Interviewer: The target is the bacterial large ribosomal subunit protein uL10: MIKSEKEELIKELNEKFARAQTAIVAEFSKLNVETVTKLRKKFRDGKVDYKVLKNTLAKRAAKGTPVEVIAEDFVGPVAIAISYDDVVAPAKILTDFIKDLETIKVRSASVQGRRVNAEGVKALAKMPGLPELRAQLLGMLNQPAGKLVRTIAAPGSQLARVLQANVDKQQPK

The starting minibinder is: SDKELYEIMIGKAILFLRMLNKKQPEGSKDFDEIEALIDLFILLQNQVDEGEMNEEFVEQFMNVMRSLMRLARRVARQ

Computed backbone of the complex, before any changes:
């Protein structure tokens, strides 16, 4: 890859990293083609942008973006899973996929610009995804009005606070 | 040196796979398998760049190379 091609790739990656809601770095060992193919399909079906990158290019592309907080983790045999809208999807998909595997381990994540460790990624995976939240809200709106008002006030308030806290922590220090 | 040899072999493998994948319908079984092989070679490339070429690396490199050769033979027969 010549220098001008590398600079174009870095620019493209930088633009993607700037839009990232959640980016997770996972460490791989002893993978085969079948497992990688299945993983790629799972992420594609869940609309998560999954990439294996040259670590030096990824570090450069991460500068000035929410992903910068995990740039130090672009070392060794790692891949990145990026979601541009669903905060929870990459955590949920990856956690479910690796549940019985020793060959893939979560290293760290950027959640709206905040660095999160492997335990935090597991916790994020337990939250309803944005499509699930949408479906839950729509289901509530089809209920009788009085019951609906009480239901929305209680659970939506908690979820909105969690989502807002994540957005507030995206700002770089 | 062993590092330079792995760098050359991995680089050529990635270029070959990218050229081969230009001829595959996007979303086909062969397209997806080639993309997965490219991923595996990039993972190995990062290990070589960082000097992590232990016995486990060598074993993984050989396994990925075997998968490449099997895929190449399958595609050549089509």
């Amino acid at each position: 890859m010549i220098k001008s091609e590398k600079e174009e790739l870095i620019k493209e990656l930088n633009e993607k990293f700037a839009r990232a809601q959640t980016a997770i770095v996972a460490e791989f060992s002893k993978l085969n083609v079948e497992t990688v193919t299945k993983l790629r399909k799972k992420f594609r079906d869940g609309k998560v942008d999954y990439k294996v990158l040259k670590n030096t290019l990824a570090k450069r592309a991460a500068k000035g973006t929410p992903v910068e907080v995990i740039a130090e983790d672009f070392v060794g045999p790692v891949a990145i899973a990026i979601s541009y809208d669903d905060v929870v999807a990459p955590a949920k998909i990856l956690t479910d996929f690796i549940k019985d595997l020793e060959t893939i381990k979560v290293r760290s994540a950027s959640v709206q610009g905040r660095r999160v460790n492997a335990e935090g990624v597991k916790a994020l995976a337990k939250m309803p995804g944005l499509p699930e939240l949408r479906a839950q809200l729509l289901g509530m709106l089809n209920q009788p009005a009085g019951k609906l008002v009480r239901t929305i006030a209680a659970p939506g308030s908690q979820l909105a606070r969690v989502l807002q806290a994540n957005v507030d922590k995206q700002q770089p220090k | 040196s062993d590092k330079e040899l792995y760098e050359i072999m991995i680089g050529k493998a990635i270029l070959f796979l990218r050229m081969l994948n230009k001829k595959q319908p996007e979303g086909s079984k062969d397209f997806d398998e080639i993309e997965a092989l490219i991923d595996l070679f990039i993972l190995l490339q990062n290990q070589v760049d960082e000097g992590e070429m232990n016995e486990e690396f060598v074993e993984q490199f050989m396994n990925v190379m075997r998968s490449l050769m099997r895929l190449a033979r399958r595609v050549a027969r089509q």

Designer: All structures and effects on binding here are computed predictions, not measurements.

Interviewer: The first variant changes the binder's Glu33 to Val, Asn46 to Gln and Asp49 to Trp. Glu33 rests on target Val33, Asp49 grazes target Lys54, and Asn46 lies against target Lys54 and Asn55 while hydrogen bonding to the backbone of Leu53 and Asn55. Does it gain or lose predicted affinity?

Designer: It loses a great deal, so the starting design remains the parent. No reliable bound arrangement emerges. The longer Gln may misplace the amide that meets the target's backbone, but either other mutation could be responsible.

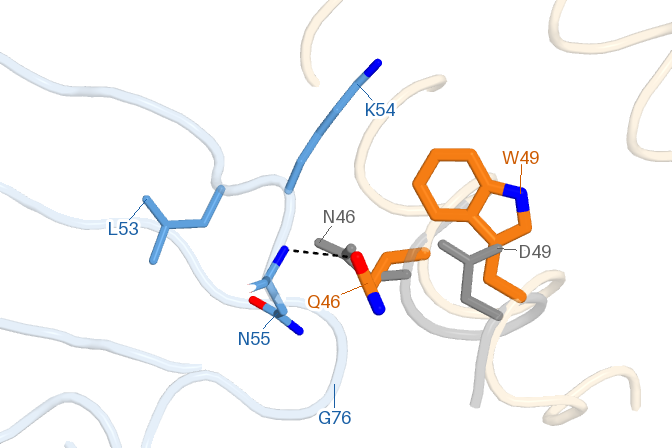
Asn46 to Gln and Asp49 to Trp near target Leu53, Lys54 and Asn55, with old side chains gray, new ones orange and target residues blue. Dashes in these pictures mark polar contacts in a single prediction; the discussion ignores those that don't recur across predictions.

Interviewer: Ile42, in the binder's second helix, touches target Val52 and Leu53. Which way does predicted binding move with Ile42 to Leu?

Designer: Upward, and this becomes the parent. Leu42 keeps only Val52, and neighboring binder residues lose some packing on target Val36 and Lys54, so the contacts don't explain the gain. Leu generally suits a helix better than the beta-branched Ile, which may help.

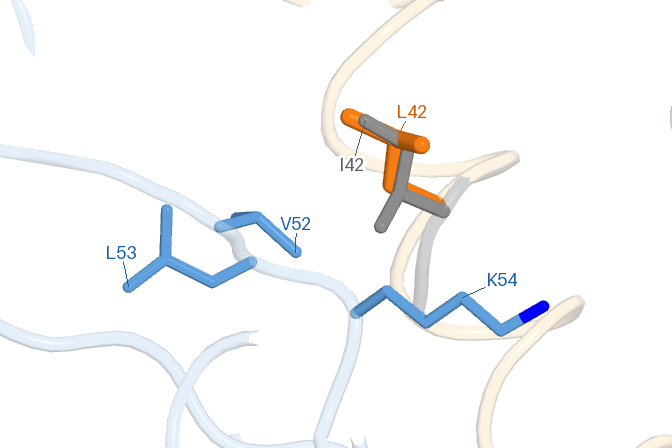
Ile42 to Leu beside target Val52, Leu53 and Lys54.

Interviewer: Binder Leu43 sits against target Phe28, Val52, Pro77 and Val78. Is Leu43 to Met a predicted improvement over the parent?

Designer: No, it's on par, and Leu stays. Met holds all of those except Val78, while binder Leu40 slips off target Leu31 and Asn32. This hydrophobic patch seems to accept a flexible side chain of similar size.

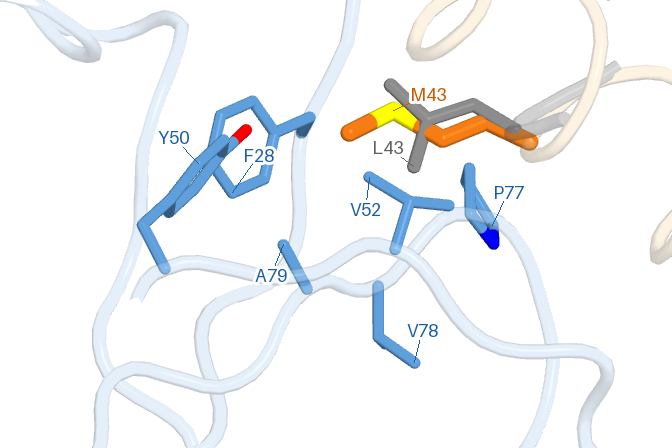
Leu43 to Met with target Phe28, Val52, Pro77 and Val78.

Interviewer: Binder Asp39 touches target Val52 and forms a salt bridge with target Arg40. Is any binding benefit expected from Asp39 to Asn?

Designer: None. It's a predicted liability, so Asp stays. Asn still reaches Val52, but offers Arg40 only a hydrogen bond. Since the two side chains have nearly the same shape, the missing negative charge is the likely cause.

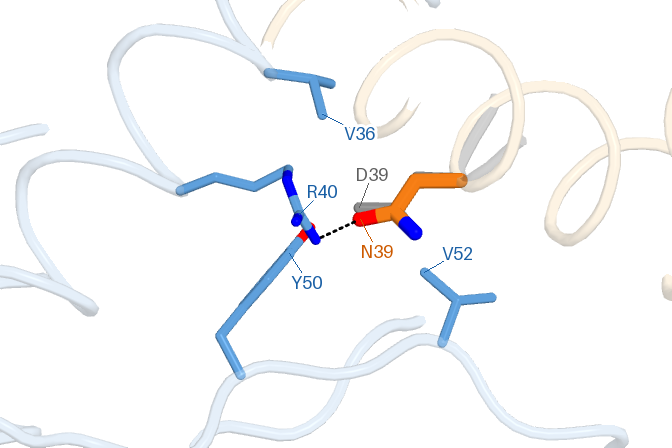
Asp39 to Asn near target Arg40 and Val52.

Interviewer: Is the binder improved by Ala36 to Gly, Leu40 to Phe and Gln60 to Met together? Ala36 nestles against target Val36 and Thr37, Leu40 covers target Leu31, Asn32, Val33 and Val36, and Gln60 hydrogen bonds to that Leu31's backbone.

Designer: It appears not; predicted binding worsens sharply, and the parent stands. Gly only brushes its old partners, Phe misses target Val36, and Met cannot replace Gln's hydrogen bond. Any of these could contribute, as could Gly's tendency to loosen a helix.

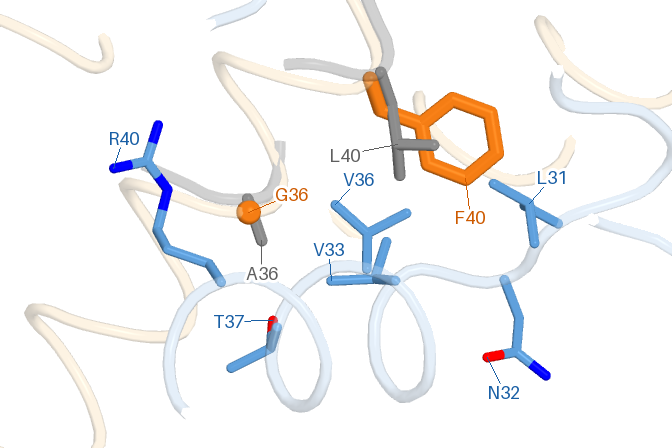
Leu40 to Phe and Ala36 to Gly near target Leu31, Val33, Val36 and Thr37.

Interviewer: Next come Asp32 to Ser, Glu35 to Asp and Glu50 to Gly. Asp32 pairs with target Arg44 and Glu35 with target Arg40. Glu50 lies on target Val75 and hydrogen bonds to target Asn55 and the Gly76 backbone. Do they strengthen or weaken the modelled complex?

Designer: They weaken it greatly, and none is kept. Asp35 preserves its salt bridge, but Ser32 merely skims target Thr37 and Gly50 has no lasting contact. A salt bridge from binder Asp49 to target Lys54 also goes. Losing polar anchors at both ends of the helix probably accounts for it.

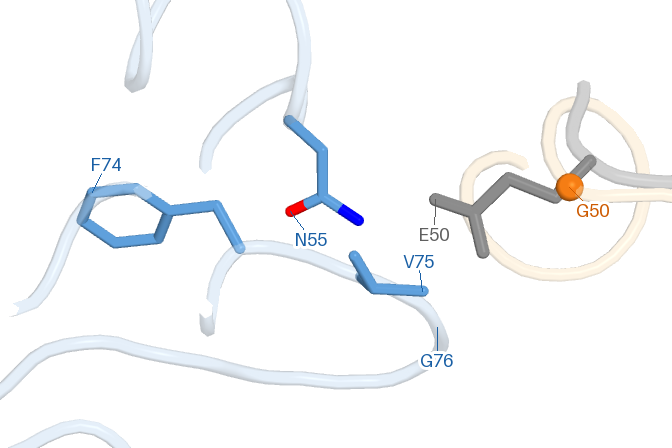
Glu50 to Gly beside target Asn55, Val75 and Gly76.

Interviewer: Take Asp32 to Glu, at the salt bridge with target Arg44, along with Leu42 to Ile, against target Val52. Does predicted affinity rise or fall?

Designer: It falls, so the parent is unchanged. Glu32 keeps the bridge, and Ile42 regains target Leu53. Ile has already fared worse than Leu here, so the reversal may be enough to explain this; Glu32's own effect is unknown.

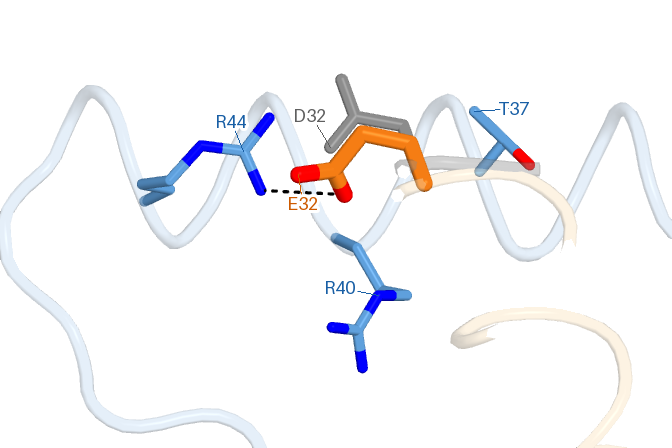
Asp32 to Glu near target Thr37, Arg40 and Arg44.

Interviewer: Where does predicted binding go with Glu35 to Ile, Leu40 to Asp and Glu52 to Phe? Glu35 pairs with target Arg40, Leu40 covers the patch around target Val33 and Val36, and Glu52, in a binder loop, has no steady partner.

Designer: Steeply downward, and the mutations are dropped. The binder no longer settles into a credible position, so there are no new contacts to read. Removing a salt bridge and pushing a charge into a hydrophobic patch are both plausible causes.

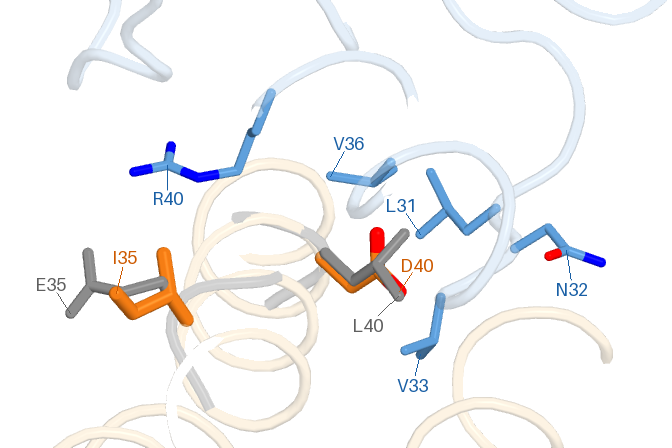
Leu40 to Asp and Glu35 to Ile near target Leu31, Val33, Val36 and Arg40.

Interviewer: Neither that Glu52 nor Asn63, in the binder's third helix, holds on to the target. Does Glu52 to Met with Asn63 to Ser improve on the parent?

Designer: Yes, it's a predicted improvement and the new parent. Met52 reaches target Gly76, while Ser63 stays out of contact. The added nonpolar packing at the interface's edge may help, though the two mutations can't be separated.

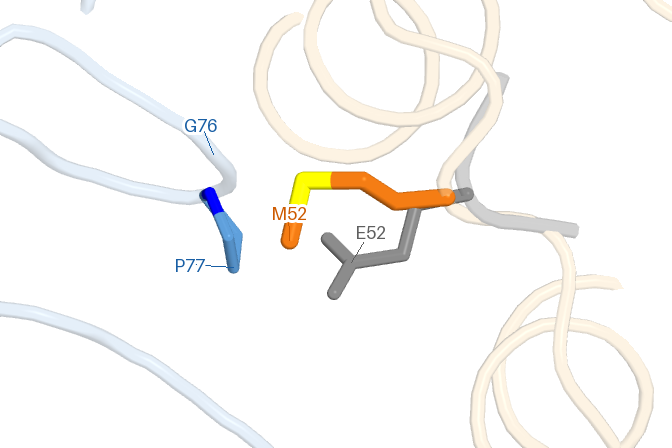
Glu52 to Met beside target Gly76 and Pro77.

Interviewer: Any expected benefit from Asn46 to Trp plus Ser67 to Tyr? Asn46 bonds to the backbone of target Leu53 and Asn55, and Ser67 lightly touches target Val33.

Designer: None. The pair is a large predicted liability and is discarded. Tyr67 rests on Val33, while Trp46 lies on target Gly76 and Pro77 without the backbone hydrogen bonds. Binder Leu43 and Gln47 lose target Val78 and Pro77, respectively, suggesting that the bulky rings disturb the fit.

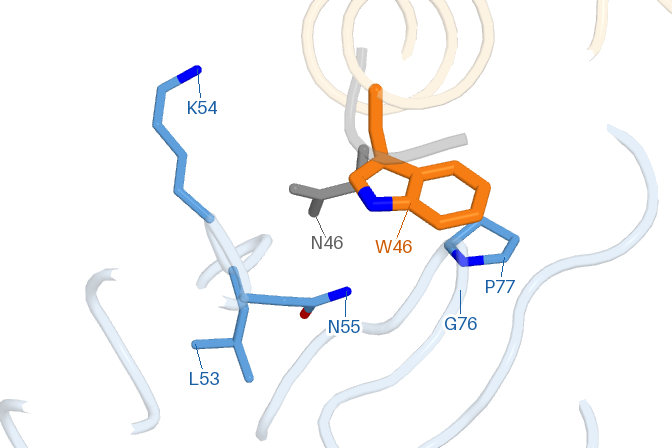
Asn46 to Trp with target Leu53, Asn55, Gly76 and Pro77.

Interviewer: What about Leu43 to Val, in the patch around target Phe28, with Asn46 to Ala, at those same backbone bonds? Is the binder improved?

Designer: It appears not; predicted binding is far worse, with no dependable complex, and the parent stays. Val may be too short for a space that Leu and Met both fill, and Ala's side chain cannot hydrogen bond.

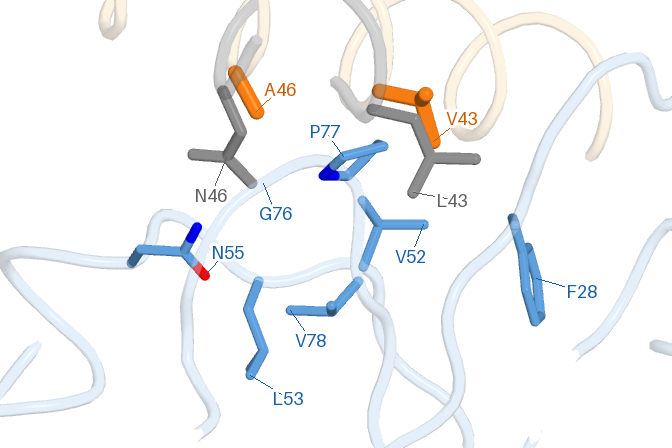
Leu43 to Val and Asn46 to Ala near target Phe28, Val52, Leu53 and Asn55.

Interviewer: Another variant has Ile8 to Arg, Gln47 to Val and Met69 to Arg. Of the old residues, only Gln47 keeps in contact, with target Pro77. Is the modelled complex stronger or weaker?

Designer: Stronger, and all three carry forward. Val47 stays on Pro77, neither Arg engages the target, and binder Met52 loses target Gly76. A nonpolar Val may suit the proline ring, but the contacts don't show which mutation helps.

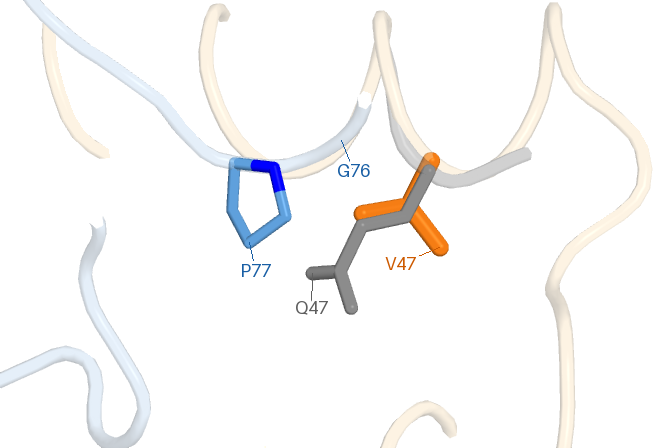
Gln47 to Val next to target Gly76 and Pro77.

Interviewer: Binder Ala36 fits against target Val36 and Thr37. Does Ala36 to Leu gain or lose predicted affinity?

Designer: It loses heavily, so Ala remains. Leu touches the same residues, but the binder's Asp32 loses its bridge to target Arg44, its Leu37 leaves target Val33, and its Asp39 stops packing against target Arg40. The larger side chain probably wedges the helix away.

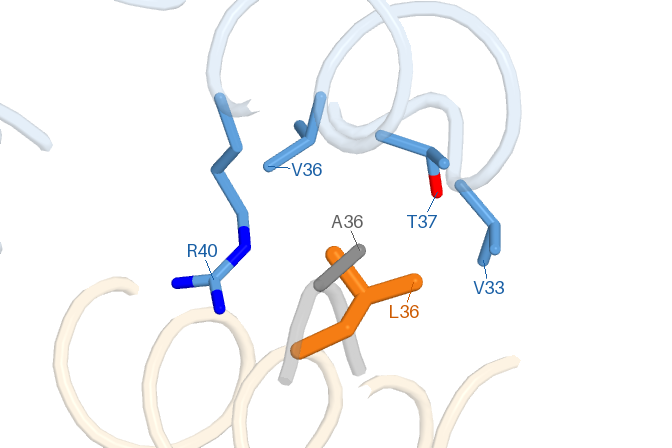
Ala36 to Leu with target Val33, Val36, Thr37 and Arg40.

Interviewer: Glu56, in the binder's third helix, just grazes target Ser29. Which direction does predicted binding take with Glu56 to Thr?

Designer: Neither; it stays about flat, and the parent is retained. Thr makes no persistent contact, so this peripheral position seems to contribute little.

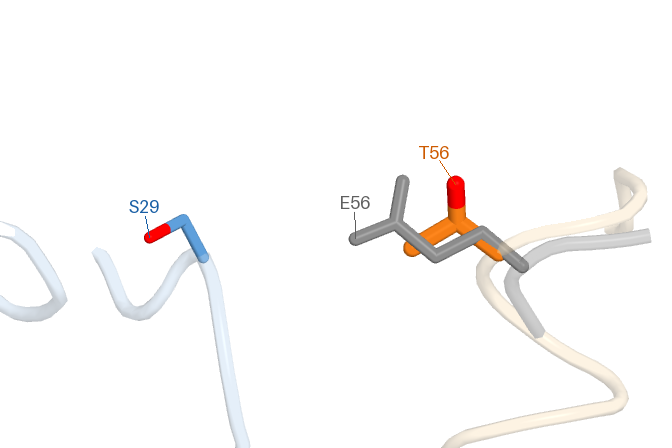
Glu56 to Thr near target Ser29.

Interviewer: Is Asn46 to Thr with Ser67 to Ile an improvement over the parent? Asn46 again has its bonds to the backbone of target Leu53 and Asn55, and Ser67 its faint touch on target Val33.

Designer: No, it's a predicted step backward and isn't kept. Ile67 packs against Val33, but Thr46 meets target Gly76 and Pro77 instead of making those bonds, and binder Glu50 comes off target Val75. Thr's hydroxyl likely cannot stand in for Asn's amide.

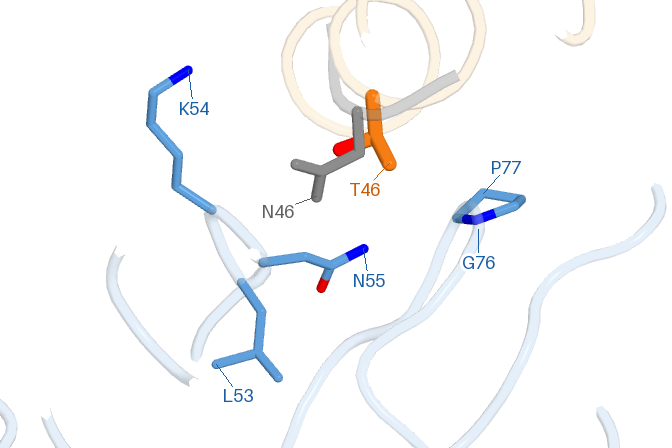
Asn46 to Thr with target Leu53, Asn55, Gly76 and Pro77.

Interviewer: Which design comes out best overall?

Designer: The one carrying Ile8 to Arg, Ile42 to Leu, Gln47 to Val, Glu52 to Met, Asn63 to Ser and Met69 to Arg. It is predicted to bind far better than the start, with a confidently modelled interface: SDKELYERMIGKAILFLRMLNKKQPEGSKDFDEIEALIDLFLLLQNVVDEGMMNEEFVEQFMSVMRSLRRLARRVARQ

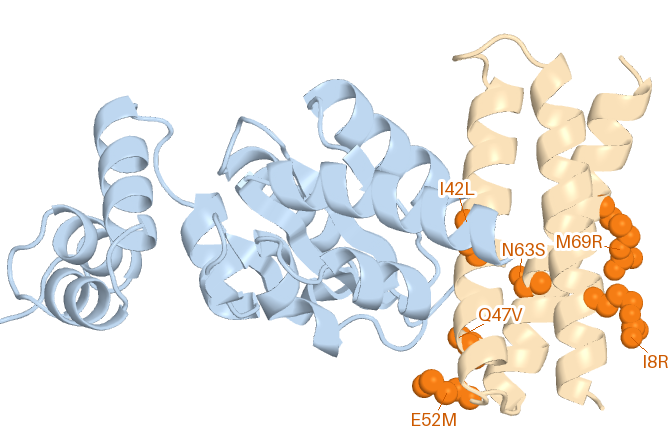
The final complex, with the target pale blue, the binder pale orange and side chains that differ from the start as orange spheres.

Interviewer: So what does this target want from a binder?

Designer: The predictions favor a helix with a nonpolar middle and polar anchors on either side. In the middle, binder Leu40 covers target Leu31, Val33 and Val36, while Leu43, or equally Met, fills the patch around target Phe28. Position 42 prefers Leu to Ile against target Val52, Val47 sits on target Pro77, and position 36 needs to be small, like Ala.

On one side, the binder's acidic residues at 32, 35 and 39 meet target Arg44 and Arg40, with the clearest evidence for the charge at 39. On the other, binder Asn46 and Glu50 hydrogen bond to the target's backbone and Asn55. From the third helix, Gln60 bonds to the backbone of target Leu31.

The predictions argue against bulk at binder position 36 and a neutral residue at 39. They also discourage replacing Asn46 or Leu40, shortening Leu43 and removing the Asp32 and Glu50 side chains, although those changes only appear alongside other mutations.